Modelled binder edits against SH3 domain-binding glutamic acid-rich-like protein 3

The target is SH3 domain-binding glutamic acid-rich-like protein 3, isoform X2, from Elasmobranchii.

Target sequence: MCPLSLSLSPSPHSWLVKSQQSEVTRVMDSKGIKYEMIDIAQNNSLKEEMRTKSGNPNALPPQIFNGEQHCGGYEDFVEAVETSDVRKFLKLD

Starting binder sequence: SNALFQRIVEQIEKDPTLQKLSKEELEEIKRQVKNFLDQQFAKIGEQELIRQAKNDPDAMALFLYRFFKKQIPKMSSQTAVALIDTIVDQLLQ

Modelled complex:
Amino acid sequence: MCPLSLSLSPSPHSWLVKSQQSEVTRVMDSKGIKYEMIDIAQNNSLKEEMRTKSGNPNALPPQIFNGEQHCGGYEDFVEAVETSDVRKFLKLD
Amino acid sequence: SNALFQRIVEQIEKDPTLQKLSKEELEEIKRQVKNFLDQQFAKIGEQELIRQAKNDPDAMALFLYRFFKKQIPKMSSQTAVALIDTIVDQLLQ
Repeated sequence: MCPLSLSLSPSPHSWLVKSQQSEVTRVMDSKGIKYEMIDIAQNNSLKEEMRTKSGNPNALPPQIFNGEQHCGGYEDFVEAVETSDVRKFLKLD
Repeated sequence: SNALFQRIVEQIEKDPTLQKLSKEELEEIKRQVKNFLDQQFAKIGEQELIRQAKNDPDAMALFLYRFFKKQIPKMSSQTAVALIDTIVDQLLQ
């Protein structure tokens, strides 16, 4: 069972959301980091869960979690990559 | 100002998310849109900018995001999505 999950919408209507999600998955895959994808477009309860767990009622995908812990969204992820703190960001250490 | 800039401003003023911004925030966004277009037109020209957007709209969205995040660091995610999607949509017209 993988503790990491990535909440996303596979066919978003936003160019920006689509691009941010793709960058996160591409980087995670390139680093060999396993995660479960949570398709929030399946129903509103998954979207509301993403927003509740992130502590932000306006949260947009992508959002990254370790179990019930919110790791962050796109900006937090990019910052972690740029500072080589990805494992800390993902709460794997 | 050129026709592309005018079309982008018109769509910004109609956008429900961007309409919630203060006058000062909207004027700064318009300044930075003009700044972006002026830089790209001088560097590669309007036709090449449009060609690049049509070739890879996802890459253009990320390029725009990095530009606007640097110029307007306090810009919210909702504002970024609305603004950048608007610009990409107009480049693809």

The structures here are computed, and every effect reported rests on how a structure prediction model scores the interface, not on a laboratory measurement.

Trial 1. The first replacements, A61V + L62H, sit side by side in helix 4 of the binder, and the starting design is the current lead. Together they are predicted to bind more tightly, by a plain margin. A61 touches the target's W15 alone, whereas V61 also reaches target residues L16 and S19. L62 rests against S19, and H62 hydrogen-bonds to it instead. Elsewhere, binder D58 gains a hydrogen bond to S19 but gives up its packing against K18, and binder V81 now meets L16. A larger nonpolar side chain at 61 and a polar one facing a serine probably both suit their surroundings, though the pair was not separated. The double variant becomes the current lead.

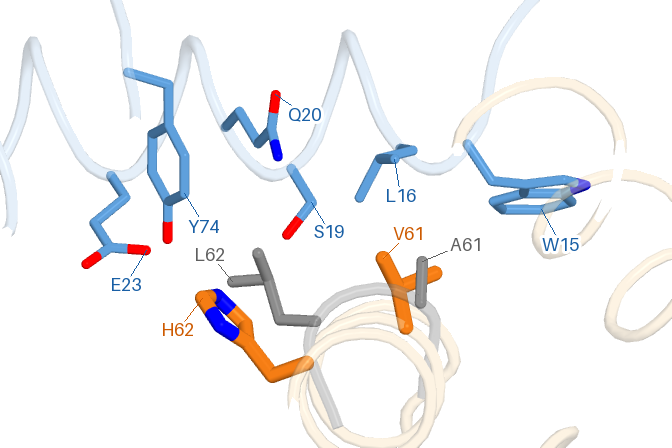
Close-up of A61V + L62H, with the old side chains in gray, the new ones in orange and the target's residues, including W15, L16 and S19, in blue. These views use one predicted model apiece and draw its polar contacts as dashes; the text counts only contacts that most of the models share.

Trial 2. The next replacements are H62Y + V81N + V88Y, one in helix 4 and two in helix 5. The combination is computed to be strongly unfavorable. In the current lead, H62 hydrogen-bonds to the target's S19, V81 packs against L16 and V88 packs against W15. The model cannot place the triple variant reliably on the target, so no new contacts can be read. One likely factor is N81, which sets a polar side chain where a nonpolar one met a leucine, but the three changes cannot be told apart. The current lead stays.

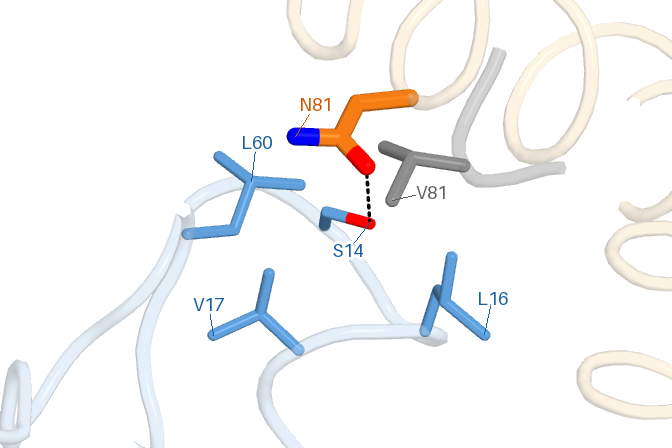
Close-up of V81N in helix 5, with target residues S14, L16, V17 and L60.

Trial 3. L92I is a single replacement near the binder's C-terminus, in helix 5. Computed binding is essentially unchanged. L92 packs against the target's W15, and I92 does the same. Leucine and isoleucine are equally nonpolar and nearly equal in size, which probably explains why the swap matters so little. With nothing gained, L92 is kept.

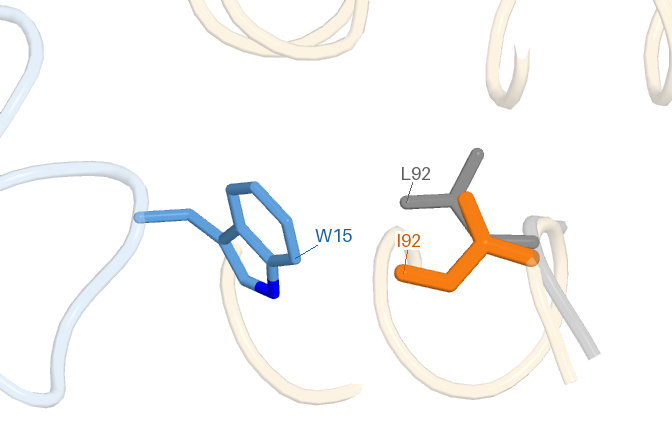
Close-up of L92I beside target residue W15.

Trial 4. Three replacements come together here: V61A, which restores the original residue in helix 4, and S77Q + V81A in helix 5. Computed binding goes up plainly. A61 returns to touching only the target's W15, giving up L16 and S19, while A81 still packs against L16 despite its smaller size. S77 merely grazes L60, but Q77 hydrogen-bonds to Q20. Binder D58 packs against K18 and forms a salt bridge with it, while its side-chain hydrogen bond to S19 goes. Q78 loses its hydrogen bond to the backbone of N58 and its packing on L60. The new polar contact from Q77 may help offset these losses, but no variant isolates it. This triple variant is the new current lead.

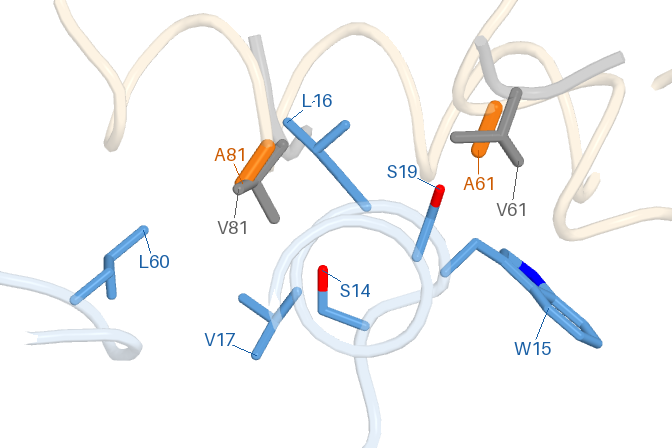
Close-up of V61A + V81A, with target residues including W15, L16 and S19.

Trial 5. Position 92 is revisited with L92W, again a single replacement. This variant is predicted to bind more weakly, by a plain margin. L92 packs against the target's W15, but W92 settles into no lasting contact with the target at all. Since isoleucine kept the contact in trial 3, the likely problem is tryptophan's bulk rather than any loss of nonpolar character. L92 remains in the current lead.

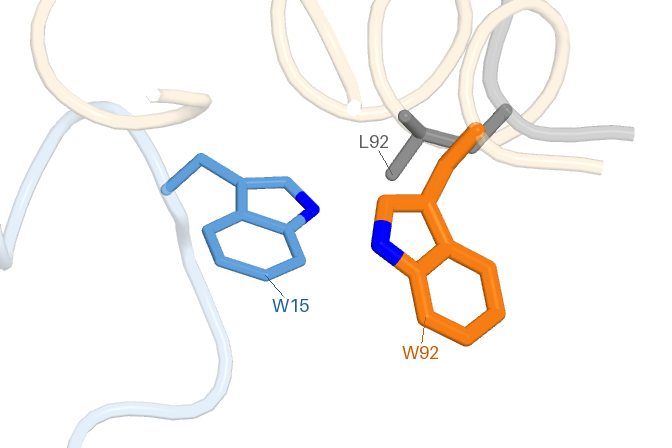
Close-up of L92W beside target residue W15.

Trial 6. D85Y replaces an acidic residue in helix 5 with a large aromatic one. It is computed to be strongly unfavorable, and as the only change it carries the whole effect. D85 is among the busiest binder residues: its side chain hydrogen-bonds to the target's S14 and to the backbone of W15 and L16, and it packs against S14 and W15. With Y85 the model finds no reliable placement for the binder. Tyrosine is bulkier and lacks the aspartate's negative charge, so it probably cannot stand in for that set of polar contacts. The current lead is unchanged.

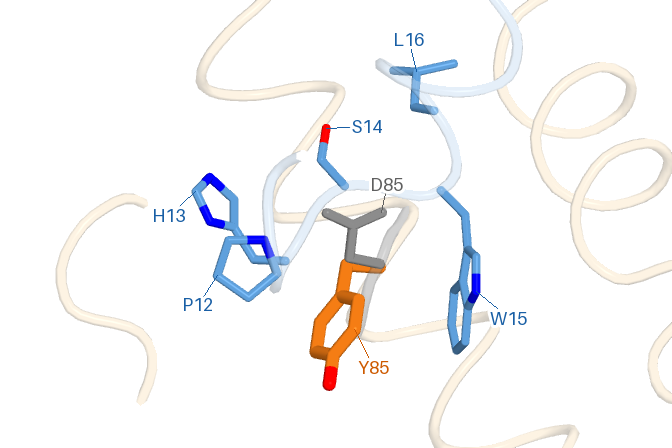
Close-up of D85Y, with target residues including S14, W15 and L16.

Trial 7. V88F + D89P alters two neighboring residues in helix 5. Computed binding drops sharply. F88 still packs against the target's W15, as V88 does, but P89 loses the hydrogen bond that D89 makes to W15. The disturbance reaches helix 4, where P57 and A61 both let go of W15 and D58 no longer packs against K18. Two contacts appear, a salt bridge from binder R66 to E75 and a hydrogen bond from Q78 to the backbone of N58, without rescuing the prediction. Proline has no polar side chain to replace the aspartate's, which may be part of the cause, though F88 cannot be cleared. Neither change is kept.

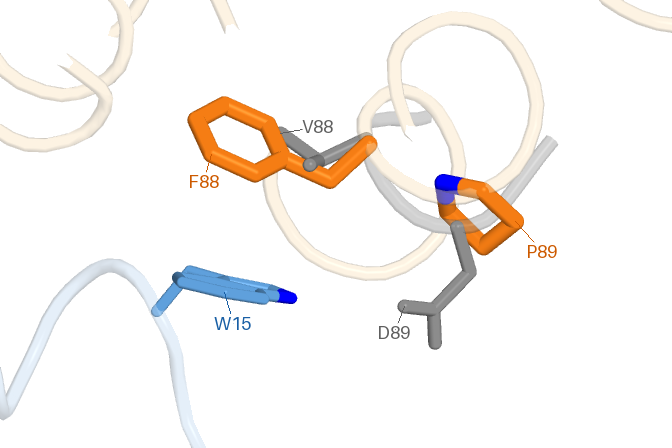
Close-up of V88F + D89P around target residue W15.

Trial 8. A61R + H62R + Y65F are all in helix 4. The trio is predicted to bind much more weakly. In the current lead, A61 packs against the target's W15, H62 only brushes S19, E23 and Y74, and Y65 packs against L16, Y74 and E75 while hydrogen-bonding to E75. None of the replacements can be assigned a contact, because the model has no trustworthy placement for the variant. A long, charged arginine in place of the small alanine beside a tryptophan is a plausible culprit, but the contacts do not single it out. The current lead carries on.

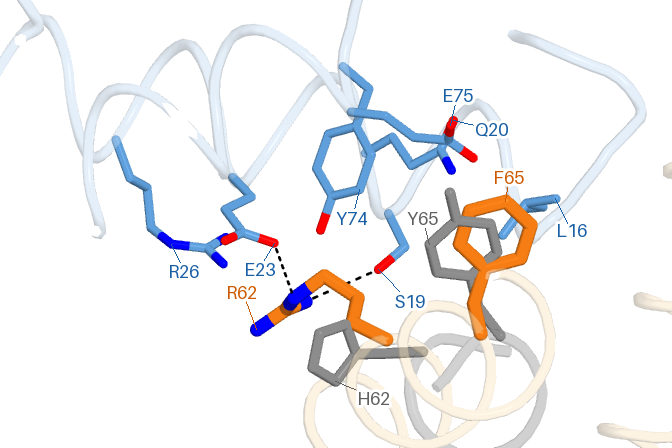
Close-up of Y65F + H62R, with target residues including S19, E23, Y74 and E75.

Trial 9. I84W is a lone replacement in helix 5. It is computed to be strongly unfavorable. I84 packs against the target's L16, a simple nonpolar contact, and with W84 the model can no longer settle the binder on the target. Tryptophan is also largely nonpolar, so size is the likelier difficulty. I84 stays in the current lead.

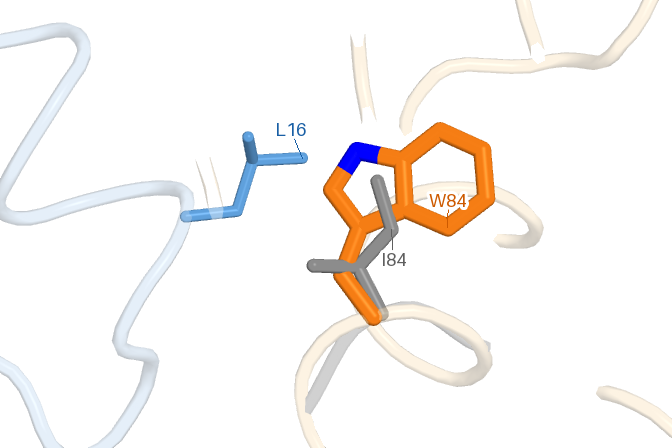
Close-up of I84W beside target residue L16.

Trial 10. D58F + A61Y places two aromatic residues one helical turn apart in helix 4. Computed binding goes down by a large amount. D58 packs against the target's K18 and pairs with its positive charge, while A61 lies against W15. F58 has no charge to offer the lysine, and Y61 is far larger than alanine; either could be responsible, and the model gives no dependable pose from which to choose. Both changes are dropped.

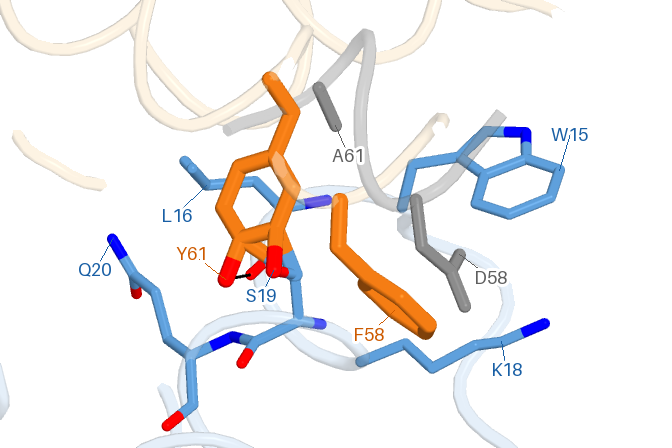
Close-up of D58F + A61Y, with target residues including W15, K18 and S19.

Trial 11. A61F + L92Q joins a change in helix 4 to one in helix 5. The pair is predicted to bind much more weakly. A61 and L92 both pack against the target's W15 in the current lead, and the variant has no pose firm enough to show what replaces those contacts. Phenylalanine adds bulk at 61, and glutamine puts a polar group where a nonpolar one met the tryptophan, so either may contribute. The current lead is retained.

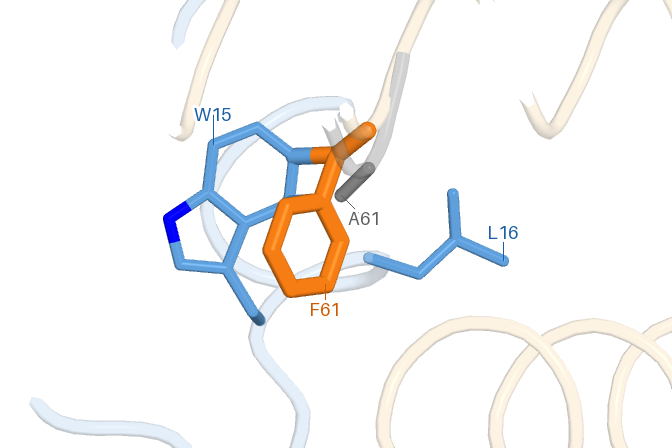
Close-up of A61F, with target residues W15 and L16.

Trial 12. P57D + K69L + I84E spans both helices, with the first two replacements in helix 4 and the third in helix 5. The result is computed to be strongly unfavorable. P57 packs against the target's W15, K69 only skims E75, and I84 packs against L16. Once more the variant cannot be placed with confidence. Two of the changes put negative charge where nonpolar side chains had met nonpolar or aromatic residues, a probable but unseparated cause. The current lead holds.

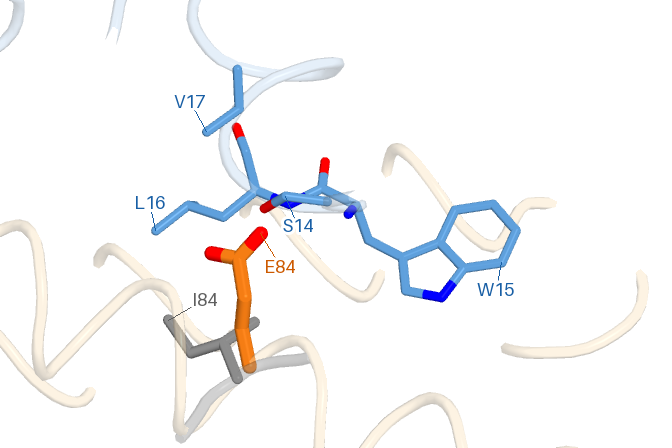
Close-up of I84E, the variant laid onto the earlier design's pose, with target residues including W15 and L16.

Trial 13. P57F + D58Y + A61Q changes three helix 4 residues at once. Computed binding falls steeply. P57 and A61 both pack against the target's W15, and D58 packs against K18 and holds it in a salt bridge. The model offers no reliable view of the replacements. All three side chains are larger than those they replace, so crowding is a reasonable suspicion, though the share of each is unknown. The current lead keeps its original residues here.

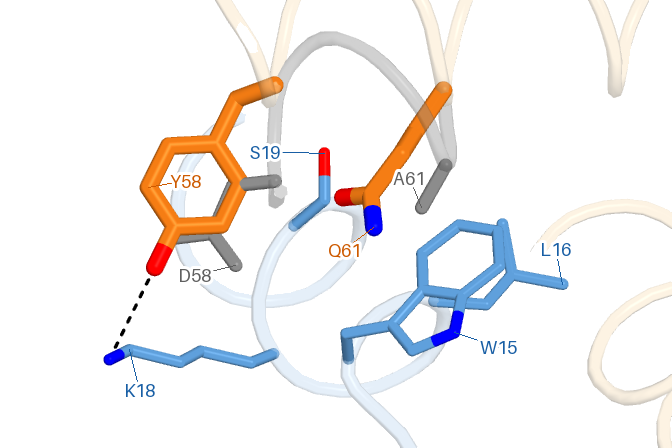
Close-up of D58Y + A61Q, with target residues W15, L16, K18 and S19.

Trial 14. Y65T + A81V + D89M combines one helix 4 replacement with two in helix 5. It is predicted to bind much more weakly. Y65 packs against the target's L16, Y74 and E75 and hydrogen-bonds to E75; A81 packs against L16; D89 hydrogen-bonds to W15. No confident arrangement emerges for the variant. Threonine is much smaller than tyrosine, and methionine lacks the polar group that D89 uses, so lost contacts at either place could explain the fall. V81 was already present in an earlier lead, which makes it a less obvious suspect. The current lead is untouched.

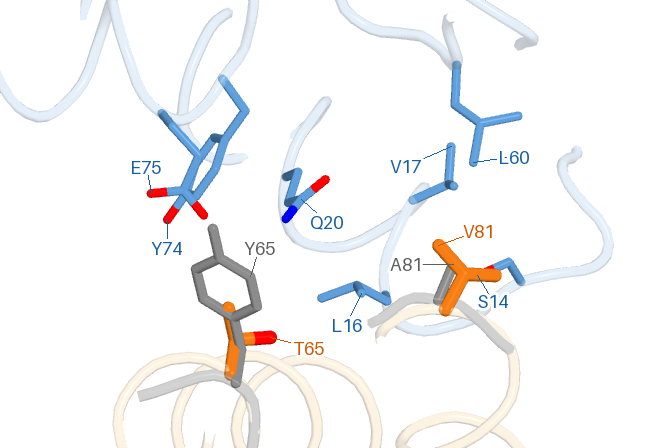
Close-up of Y65T + A81V, with target residues including L16, L60, Y74 and E75.

Trial 15. Q78Y is a single replacement in helix 5. Computed binding stays about level. Q78 packs against the target's N58, and Y78 keeps that contact while adding L60. The extra contact brings no clear predicted benefit, and the contacts do not explain why. Q78 is kept.

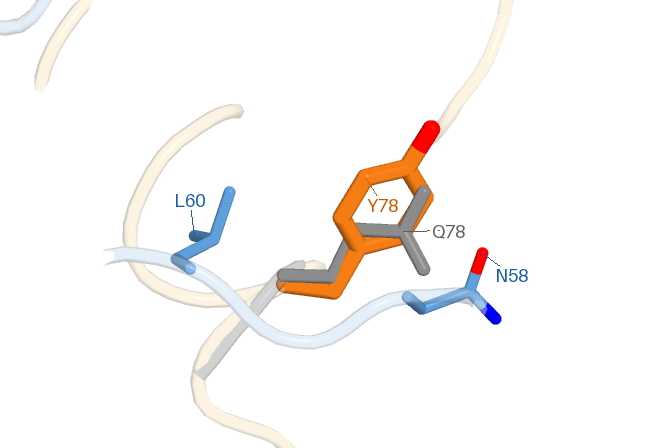
Close-up of Q78Y beside target residues N58 and L60.

Trial 16. D58P, in helix 4, puts a second proline directly after P57. It is computed to be favorable, by a plain margin. The salt bridge between D58 and the target's K18 disappears, but P58 still packs against K18, adds packing on W15 and S19, and makes a hydrogen bond to S19 through its own backbone. Nearby, A61 gains contact with L16 while A81 loses it. A compact nonpolar side chain beside the tryptophan probably more than repays the lost charge pairing. D58P enters the current lead.

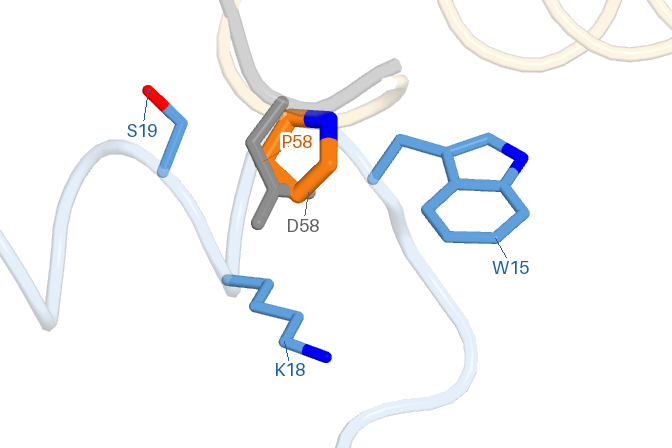
Close-up of D58P, with target residues W15, K18 and S19.

Trial 17. H62F + Y65F + Q77A removes polar groups from both helices. The set is predicted to bind more weakly, by a plain margin. F62 grazes the target's S19, E23 and Y74 just as H62 does. F65 still packs against L16, Y74 and E75 but loses the tyrosine's hydrogen bond to E75, and A77 gives up Q77's hydrogen bond to Q20, now only skimming L60. A new salt bridge from binder K69 to E75 does not make up the difference. The two lost hydrogen bonds are the likeliest reason, with their separate weights unknown. The current lead stands.

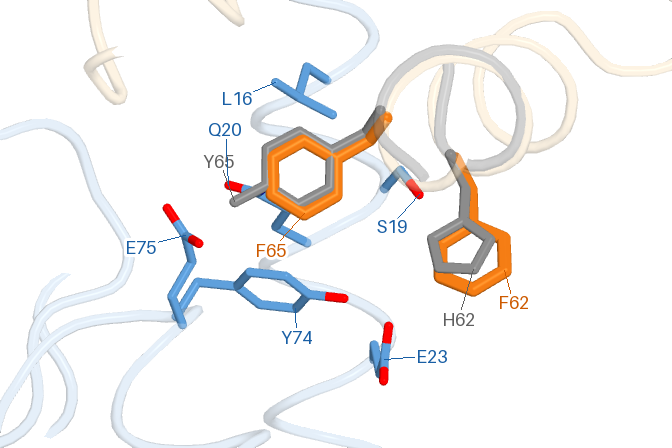
Close-up of Y65F + H62F, with target residues including S19, E23, Y74 and E75.

The overall best is therefore the design from trial 16, which carries D58P + L62H + S77Q + V81A relative to the start. It is predicted to bind far more tightly than the starting design, through an interface the model places with confidence.

Final binder sequence: SNALFQRIVEQIEKDPTLQKLSKEELEEIKRQVKNFLDQQFAKIGEQELIRQAKNDPPAMAHFLYRFFKKQIPKMSQQTAAALIDTIVDQLLQ

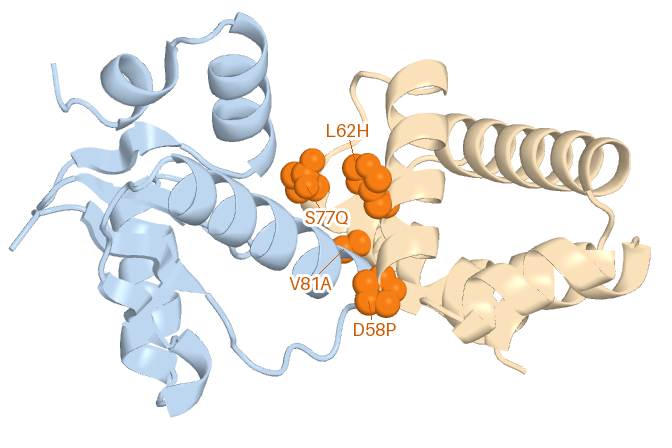
The whole final complex, with the target in pale blue, the binder in pale orange and the side chains that differ from the start as orange spheres.

What this target wants, as far as the predictions show, is a binder that surrounds W15 with modest nonpolar side chains and meets the polar residues around it with well-placed polar ones. On the binder, P57, P58, A61, V88 and L92 all pack against W15. The predictions favor proline at 58, and at 92 leucine or isoleucine but not tryptophan. Position 61 appears to favor something small: alanine and valine both occur in leads, while every larger residue tried there failed, though always alongside other changes. Position 84 favors isoleucine against L16 and does not tolerate tryptophan.

The polar contacts need equal care. D85 is the clearest case, since replacing it with tyrosine alone is enough to undo the predicted complex. D89, hydrogen-bonded to W15, also seems worth keeping, but it was changed only in company. Y65 offers both an aromatic face and a hydrogen bond to E75, and Q77 reaches Q20; the predictions lean toward keeping both, without isolating either. Position 78 is more forgiving, accepting glutamine or tyrosine. The salt bridge to K18 proves dispensable when proline takes its place at 58. The main things to avoid are large side chains in the tight places around W15 and L16, and the loss of the aspartate at 85.